The starting design was a 120-residue nanobody, modelled against a sequence from the dihydrolipoyllysine-residue acetyltransferase component of a bacterial pyruvate dehydrogenase complex.

Target: MKVEVLLPQWGMGMSEGTITSWLKKVGDRVQEDEPLAEIEAEKATQELESPAAGTLAEILVEEGQETKVRTVIAIIETD

Starting nanobody: QVQLQESGGGLVQAGGSLRLSCAASGSTSSLKFMGWYRQAPGKEREQVAGITRKGRSDYADSVKGRFTISRDNDTVYLQMNSLKPEDTAVYYCAAAKRDHFQREDEYDYWGQGTQVTVSS

Computed backbone of the complex, before any changes:
């Protein structure tokens, strides 16, 4: 099964964020709640955690791109 | 299946306080984000506050400084201080499997609502 990872909206007025660092690469196994990326938004950087356990199958948004909240940024393939 | 049950609504005079509670029951281990919406008569439902699993929260501008959201595992609370007649609404609890704010139609579970009435 495929689980979509979204750019998170952590503030009610937040419209976009930037992935400053991917902490995993395509092919990596991940656990639920494991850090996947660092995201800068609202003048702060926070870690995005995986919504599911599985394999990071795709990265759809590269580091440095200003990206709207709730855009699909990665795909987790679950067992 | 998850059920959300709100409580703590009622009638209060302006300037008063109420504390709402929302308890989740059923298969609750997947719930991450929890929040509160409200709907006043003749108005669209609006998001009031939300909170992540680790306690990160945010609020609508209209309630900042007066309302505080908190959670204890699968129970979420809304402490409402300095209430105004404009806060009169049905308050709904909502929950999601993704740990961030959702669009209204993307929350996974909703409570039935609890009435809050603030008289002048």
């Amino acid at each position: 099964m495929k689980v979509e990872v979204l750019l998170p909206q952590w503030g009610m007025g937040m419209s976009e964020g930037t992935i400053t660092s991917w902490l995993k690469k395509v092919g990596d196994r991940v656990q639920e709640d494991e850090p996947l990326a660092e995201i800068e938004a609202e003048k702060a950087t926070q870690e995005l955690e995986s919504p599911a356990a599985g394999t990071l199958a795709e990265i759809l948004v590269e580091e440095g791109q200003e990206t709207k909240v709730r855009t699909v940024i990665a795909i987790i393939e679950t067992d | 299946q998850v059920q959300l049950q709100e409580s703590g609504g009622g009638l209060v005079q302006a300037g008063g306080s109420l504390r709402l509670s929302c308890a989740a029951s059923g298969s609750t281990s997947s719930l991450k984000f929890m929040g509160w919406y409200r709907q006043a008569p003749g108005k669209e439902r609006e998001q009031v506050a939300g909170i992540t699993r680790k306690g990160r929260s945010d609020y609508a501008d209209s309630v900042k400084g007066r309302f505080t959201i908190s959670r204890d595992n699968d129970t979420v609370y809304l402490q409402m201080n300095s209430l105004k007649p404009e806060d009169t609404a049905v308050y709904y609890c909502a929950a999601a499997k993704r740990d961030h704010f959702q669009r209204e139609d993307e929350y996974d579970y909703w409570g039935q609502g609890t009435q809050v009435t603030v008289s002048s």

All structures and binding effects described here came from computational prediction, not experiment. Numbering is sequential along each chain, with no antibody scheme applied.

The nanobody sat around the target's loop from Pro8 to Met12, touching it with His100 and Phe101 of CDR3, Arg56 and Asp58 of CDR2, and framework Gln47. Nearby, its Lys32, Arg53 and Lys54 formed salt bridges with target carboxylates, Arg98 reached a target strand, and Arg103 lay near the target's like-charged Arg70.

## Lys32 to His, Arg98 to Pro

Nanobody Lys32 had formed salt bridges with target Glu32 and Asp33, while Arg98 hydrogen-bonded to the backbone of target Glu4 and lay against Leu6. The variant ranked worse than the start. His32 only grazed Glu32 and Pro98 made no lasting contact, so either loss could have been responsible.

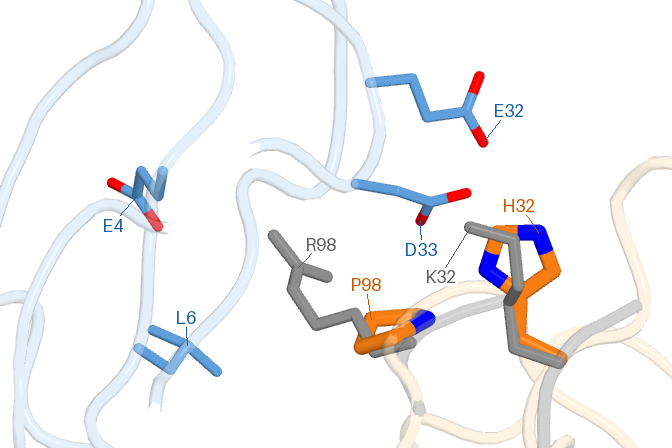
Lys32 to His and Arg98 to Pro by target Glu4, Leu6, Glu32 and Asp33, with old side chains gray, new ones orange and target residues blue. Dashes in these pictures mark polar contacts in a single prediction; the text goes by what most predictions agree on, which may be fewer bonds.

## Arg56 to Leu, Tyr59 to Leu

In CDR2, Arg56 had rested on target Trp10 and hydrogen-bonded to Gln46, while Tyr59 brushed Met12. These mutations were predicted to strengthen binding, and the variant became the parent sequence. Leu56 kept the Trp10 contact without the hydrogen bond, Leu59 stayed peripheral, and nanobody Ala60 now touched Met12. A nonpolar side chain may suit the tryptophan ring, though neither mutation was tested alone.

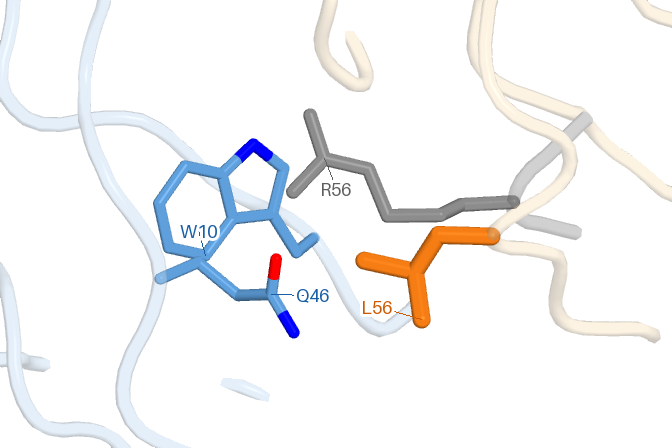
Arg56 to Leu, with target Trp10 and Gln46.

## Leu56 to Gly, Arg98 to Trp

Leu56 had covered target Trp10, and Arg98 had held Glu4 and Leu6. Binding was predicted to weaken. Gly56 lost its contact, while Trp98 lay against target Val3 and Pro51 instead. Those contacts and a new salt bridge from nanobody Glu106 to target Arg70 apparently did not compensate.

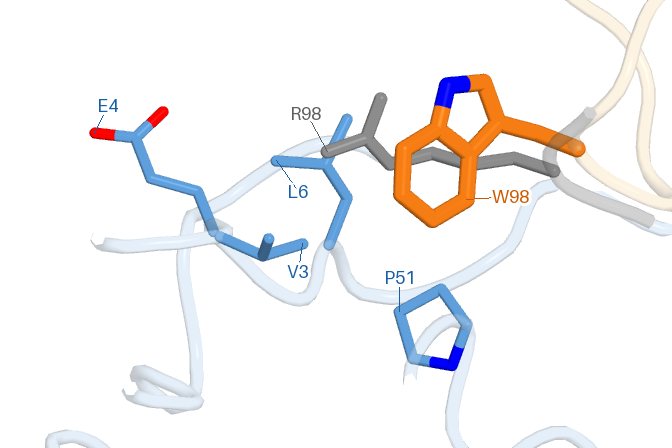
Arg98 to Trp, with target Val3, Glu4, Leu6 and Pro51.

## Arg98 to Lys, Phe101 to Ile

Arg98 had bonded to target Glu4, and Phe101 had lain along Gln9 through Met12, sharing a backbone hydrogen bond with Gln9. This variant ranked far worse. It could not be placed reliably on the target, leaving no contacts to explain the drop.

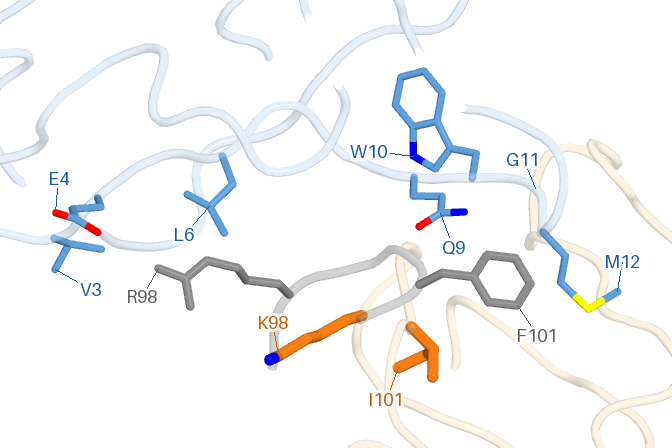
Phe101 to Ile and Arg98 to Lys, with target Glu4, Leu6 and Gln9 through Met12.

## Leu56 to Phe, Asp58 to Phe

Leu56 had touched target Trp10, while Asp58 sat against Gly11 and Met12 and hydrogen-bonded to the Met12 backbone. The pair was predicted to be strongly deleterious. No trustworthy binding mode emerged, although phenylalanine's side chain could not have supplied the aspartate's hydrogen bond.

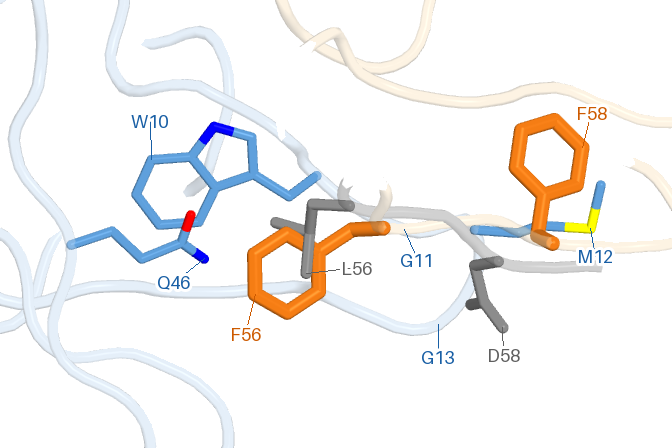
Asp58 to Phe and Leu56 to Phe, with target Trp10 through Gly13.

## Leu59 to Asp, Arg98 to Thr

Leu59 had only skimmed target Met12, whereas Arg98 engaged Glu4 and Leu6. The variant was predicted to bind more weakly. Asp59 remained marginal and Thr98 made no consistent contact, suggesting that threonine was too short to reach the strand.

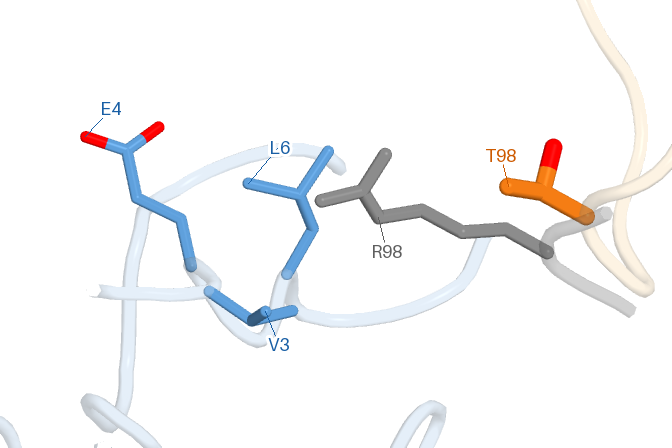
Arg98 to Thr, with target Val3, Glu4 and Leu6.

## Leu56 to Arg, Asp58 to Pro

Leu56 had leaned on target Trp10, and Asp58 had bonded to the Met12 backbone. Together these mutations ranked far below the parent sequence. Arg56 regained its hydrogen bond to Gln46, but Pro58 merely brushed Trp10 and Met12, and nanobody Ala60 lost Met12. The weakened hold on the target loop probably contributed.

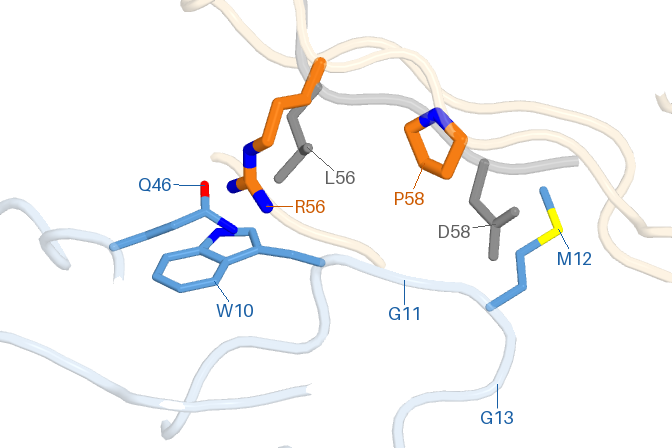
Asp58 to Pro and Leu56 to Arg, with target Trp10 through Gly13 and Gln46.

## Leu59 to Ile, Phe101 to Met

Leu59 had been at the edge of target Met12, and Phe101 had spanned Gln9 through Met12. The combination was predicted to be neutral, so the parent sequence stayed. Ile59 remained peripheral, and Met101 kept all of phenylalanine's contacts, perhaps because its flexible chain could follow the loop. Some packing against target Met12 and Leu6 was lost elsewhere, and nanobody Asp99 approached the like-charged target Glu49, without evident net cost.

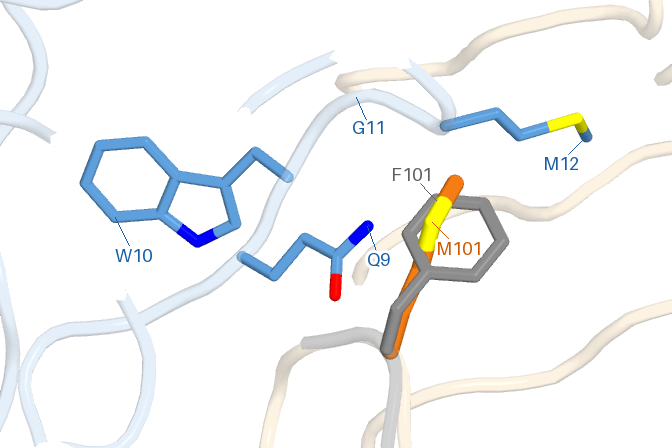
Phe101 to Met, with target Gln9 through Met12.

## Leu56 to Arg, Glu106 to Tyr

Leu56 had contacted target Trp10, while CDR3 Glu106 scarcely reached Arg70. Predicted binding weakened sharply. Arg56 touched Trp10 and bonded to Gln46, Tyr106 bonded to target Glu4 and met Leu6, and nanobody His100 lost its packing against Gln9. The contacts did not readily explain so large a drop.

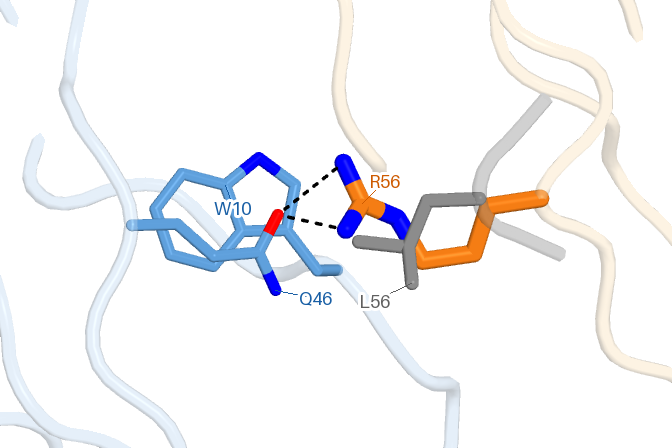
Leu56 to Arg, with target Trp10 and Gln46.

## Lys54 to Asn, Leu59 to Pro

Lys54 had formed a salt bridge with target Glu49, and Leu59 had grazed Met12. The result ranked much worse. Asn54 hardly reached Glu49 and Pro59 stayed marginal, while nanobody Phe101 and Glu106 gained polar contacts with target Arg70. Losing the charge pair was one plausible cause, and proline straining the backbone beside Asp58 was another.

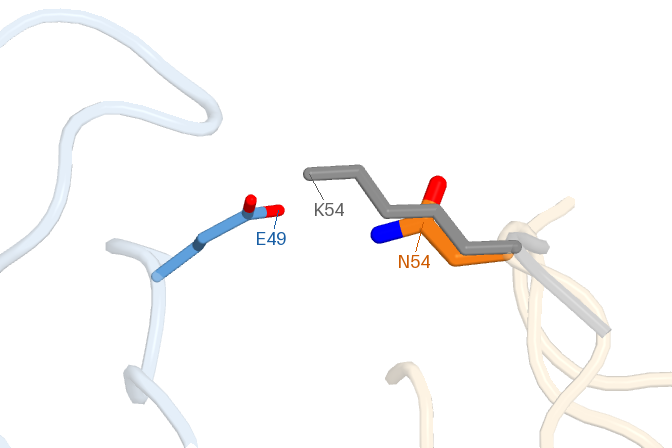
Lys54 to Asn, with target Glu49.

## Arg98 to Glu, Arg103 to Glu

Arg98 had held target Glu4 and Leu6, and Arg103 had rested against target Arg70 despite their like charges. These charge reversals were predicted to weaken binding. Glu103 formed a salt bridge with Arg70, but Glu98 lost touch with the target, which seemingly mattered more.

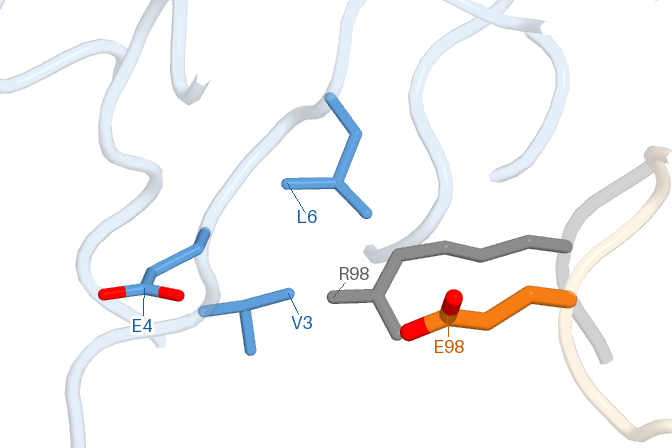
Arg98 to Glu, with target Val3, Glu4 and Leu6.

## Asp58 to Ala, Arg103 to Glu

Asp58 had bonded to the backbone of target Met12, and Arg103 had adjoined Arg70. The variant was predicted to bind far more weakly. Glu103 again paired with Arg70, while Ala58 only skimmed Trp10 through Met12. Alanine cannot accept a side-chain hydrogen bond, making position 58 the likelier cause.

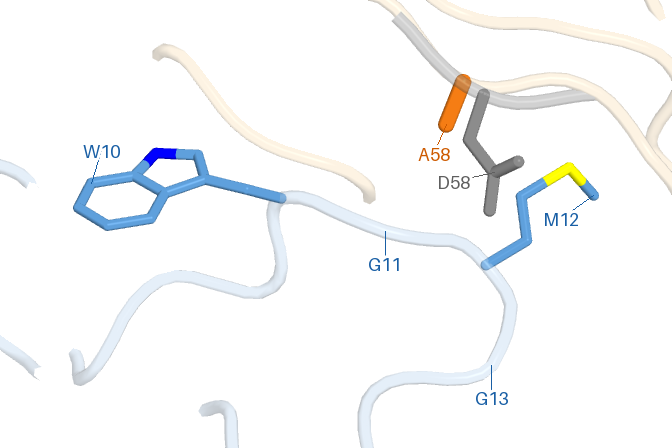
Asp58 to Ala, with target Trp10 through Gly13.

## His100 to Gln, Arg103 to Asp

His100 had lain against target Pro8 and Gln9, and Arg103 against Arg70. This variant ranked about level with the parent sequence, which was retained. Gln100 kept both contacts and added a hydrogen bond to the Gln9 backbone, while Asp103 formed a salt bridge with Arg70. The new polar bonds may only have repaid the cost of displacing water.

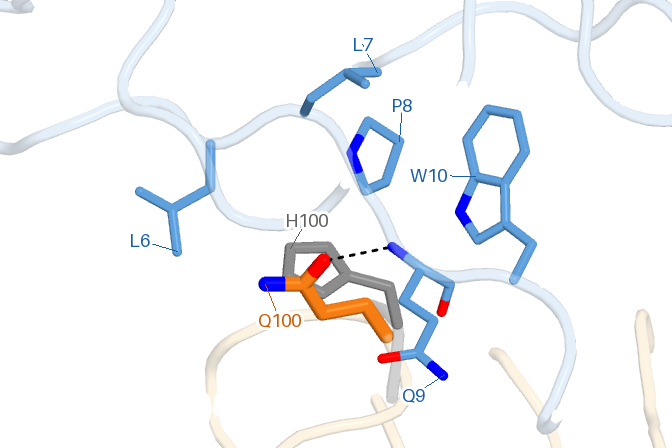
His100 to Gln, with target Leu6 through Trp10.

## Lys32 to Arg, Phe101 to Leu

Nanobody Lys32 had paired with target Glu32 and Asp33, and Phe101 had covered Gln9 through Met12. The mutations were predicted to be highly deleterious. Arg32 preserved both salt bridges, but Leu101 lost Trp10 and Gly11, and nanobody Ala60 and Arg98 also lost packing. Since methionine had spanned the whole loop, leucine's branched shape may have fitted poorly.

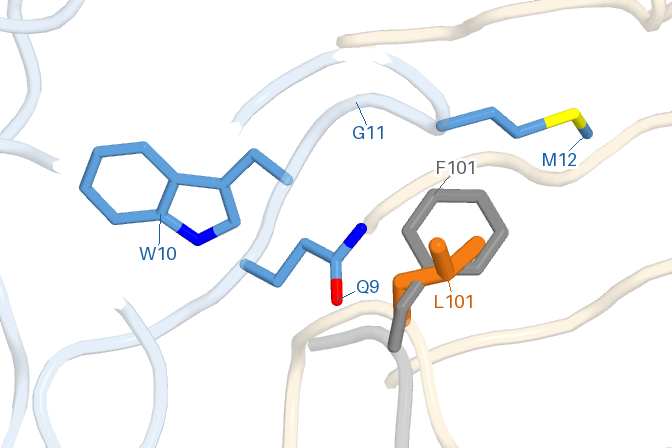
Phe101 to Leu, with target Gln9 through Met12.

## Leu56 to Pro, Asp58 to Glu

Leu56 had sat on target Trp10, and Asp58 against Gly11 and Met12. The ranking fell steeply. The predicted complex was too uncertain to interpret, so backbone distortion by proline could not be separated from glutamate's extra length.

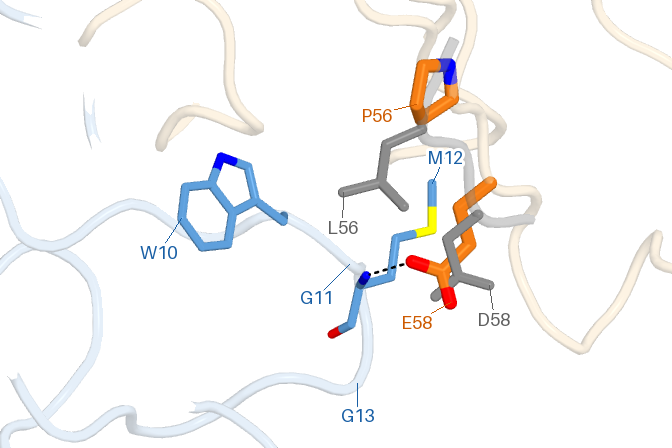
Asp58 to Glu and Leu56 to Pro, with target Trp10 through Gly13.

## Lys54 to Arg, Arg98 to Asn

Lys54 had paired with target Glu49, and Arg98 had reached Glu4 and Leu6. Weaker binding was predicted. Arg54 kept the salt bridge while Asn98 made no stable contact, pointing to position 98 as the probable cause.

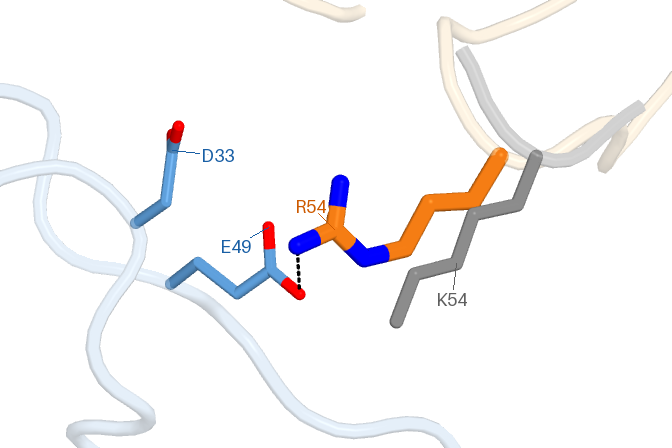
Lys54 to Arg, with target Asp33 and Glu49.

## Leu31 to Ile, His100 to Phe

Leu31 in CDR1 had made no regular target contact, while His100 had touched target Pro8 and Gln9. The variant was predicted to bind more tightly and became the parent sequence. Ile31 remained out of contact, Phe100 added Leu6 to histidine's contacts, and nanobody Phe101 gained a backbone hydrogen bond to target Arg70. The nonpolar ring probably suited Leu6 and Pro8, though an indirect effect of Ile31 remained possible.

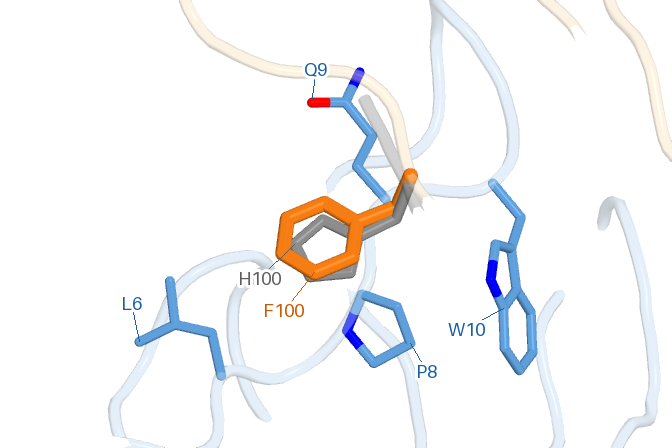
His100 to Phe, with target Leu6, Pro8, Gln9 and Trp10.

## The resulting design

The best design carried Leu31 to Ile, Arg56 to Leu, Tyr59 to Leu and His100 to Phe. It ranked far better than the start, with a confidently predicted interface.

Final nanobody: QVQLQESGGGLVQAGGSLRLSCAASGSTSSIKFMGWYRQAPGKEREQVAGITRKGLSDLADSVKGRFTISRDNDTVYLQMNSLKPEDTAVYYCAAAKRDFFQREDEYDYWGQGTQVTVSS

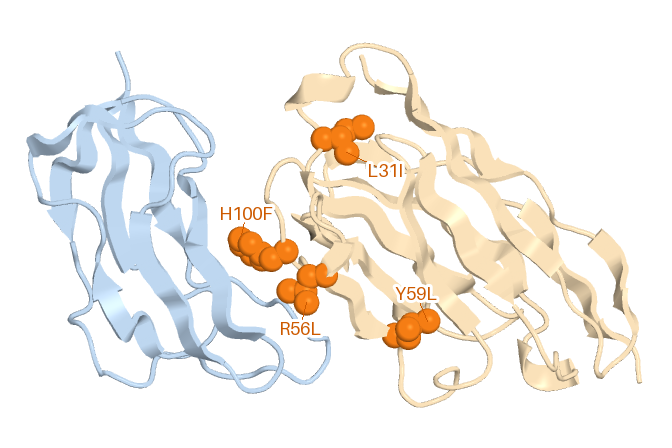
The whole final complex, with the target pale blue, the nanobody pale orange and side chains differing from the start as orange spheres.

Mutations always came in pairs, so preferences at single positions remained inferences. The predictions favored nonpolar cover for the target's Leu6 and its Pro8 to Met12 loop, supplied by nanobody Leu56, Phe100 and Phe101, with methionine tolerated at 101. They also favored two anchors to the target backbone, Asp58 at Met12 and Arg98 at Glu4, along with positive side chains at 32 and 54 facing target Glu32, Asp33 and Glu49.

The main things to avoid were replacing Asp58 or Arg98, since every such variant ranked worse, and putting leucine or isoleucine at 101. Extra polar contacts with target Gln46 or Arg70 were not enough to improve a design. Overall, the predictions favored keeping the backbone anchors and flanking salt bridges while extending hydrophobic contact around them.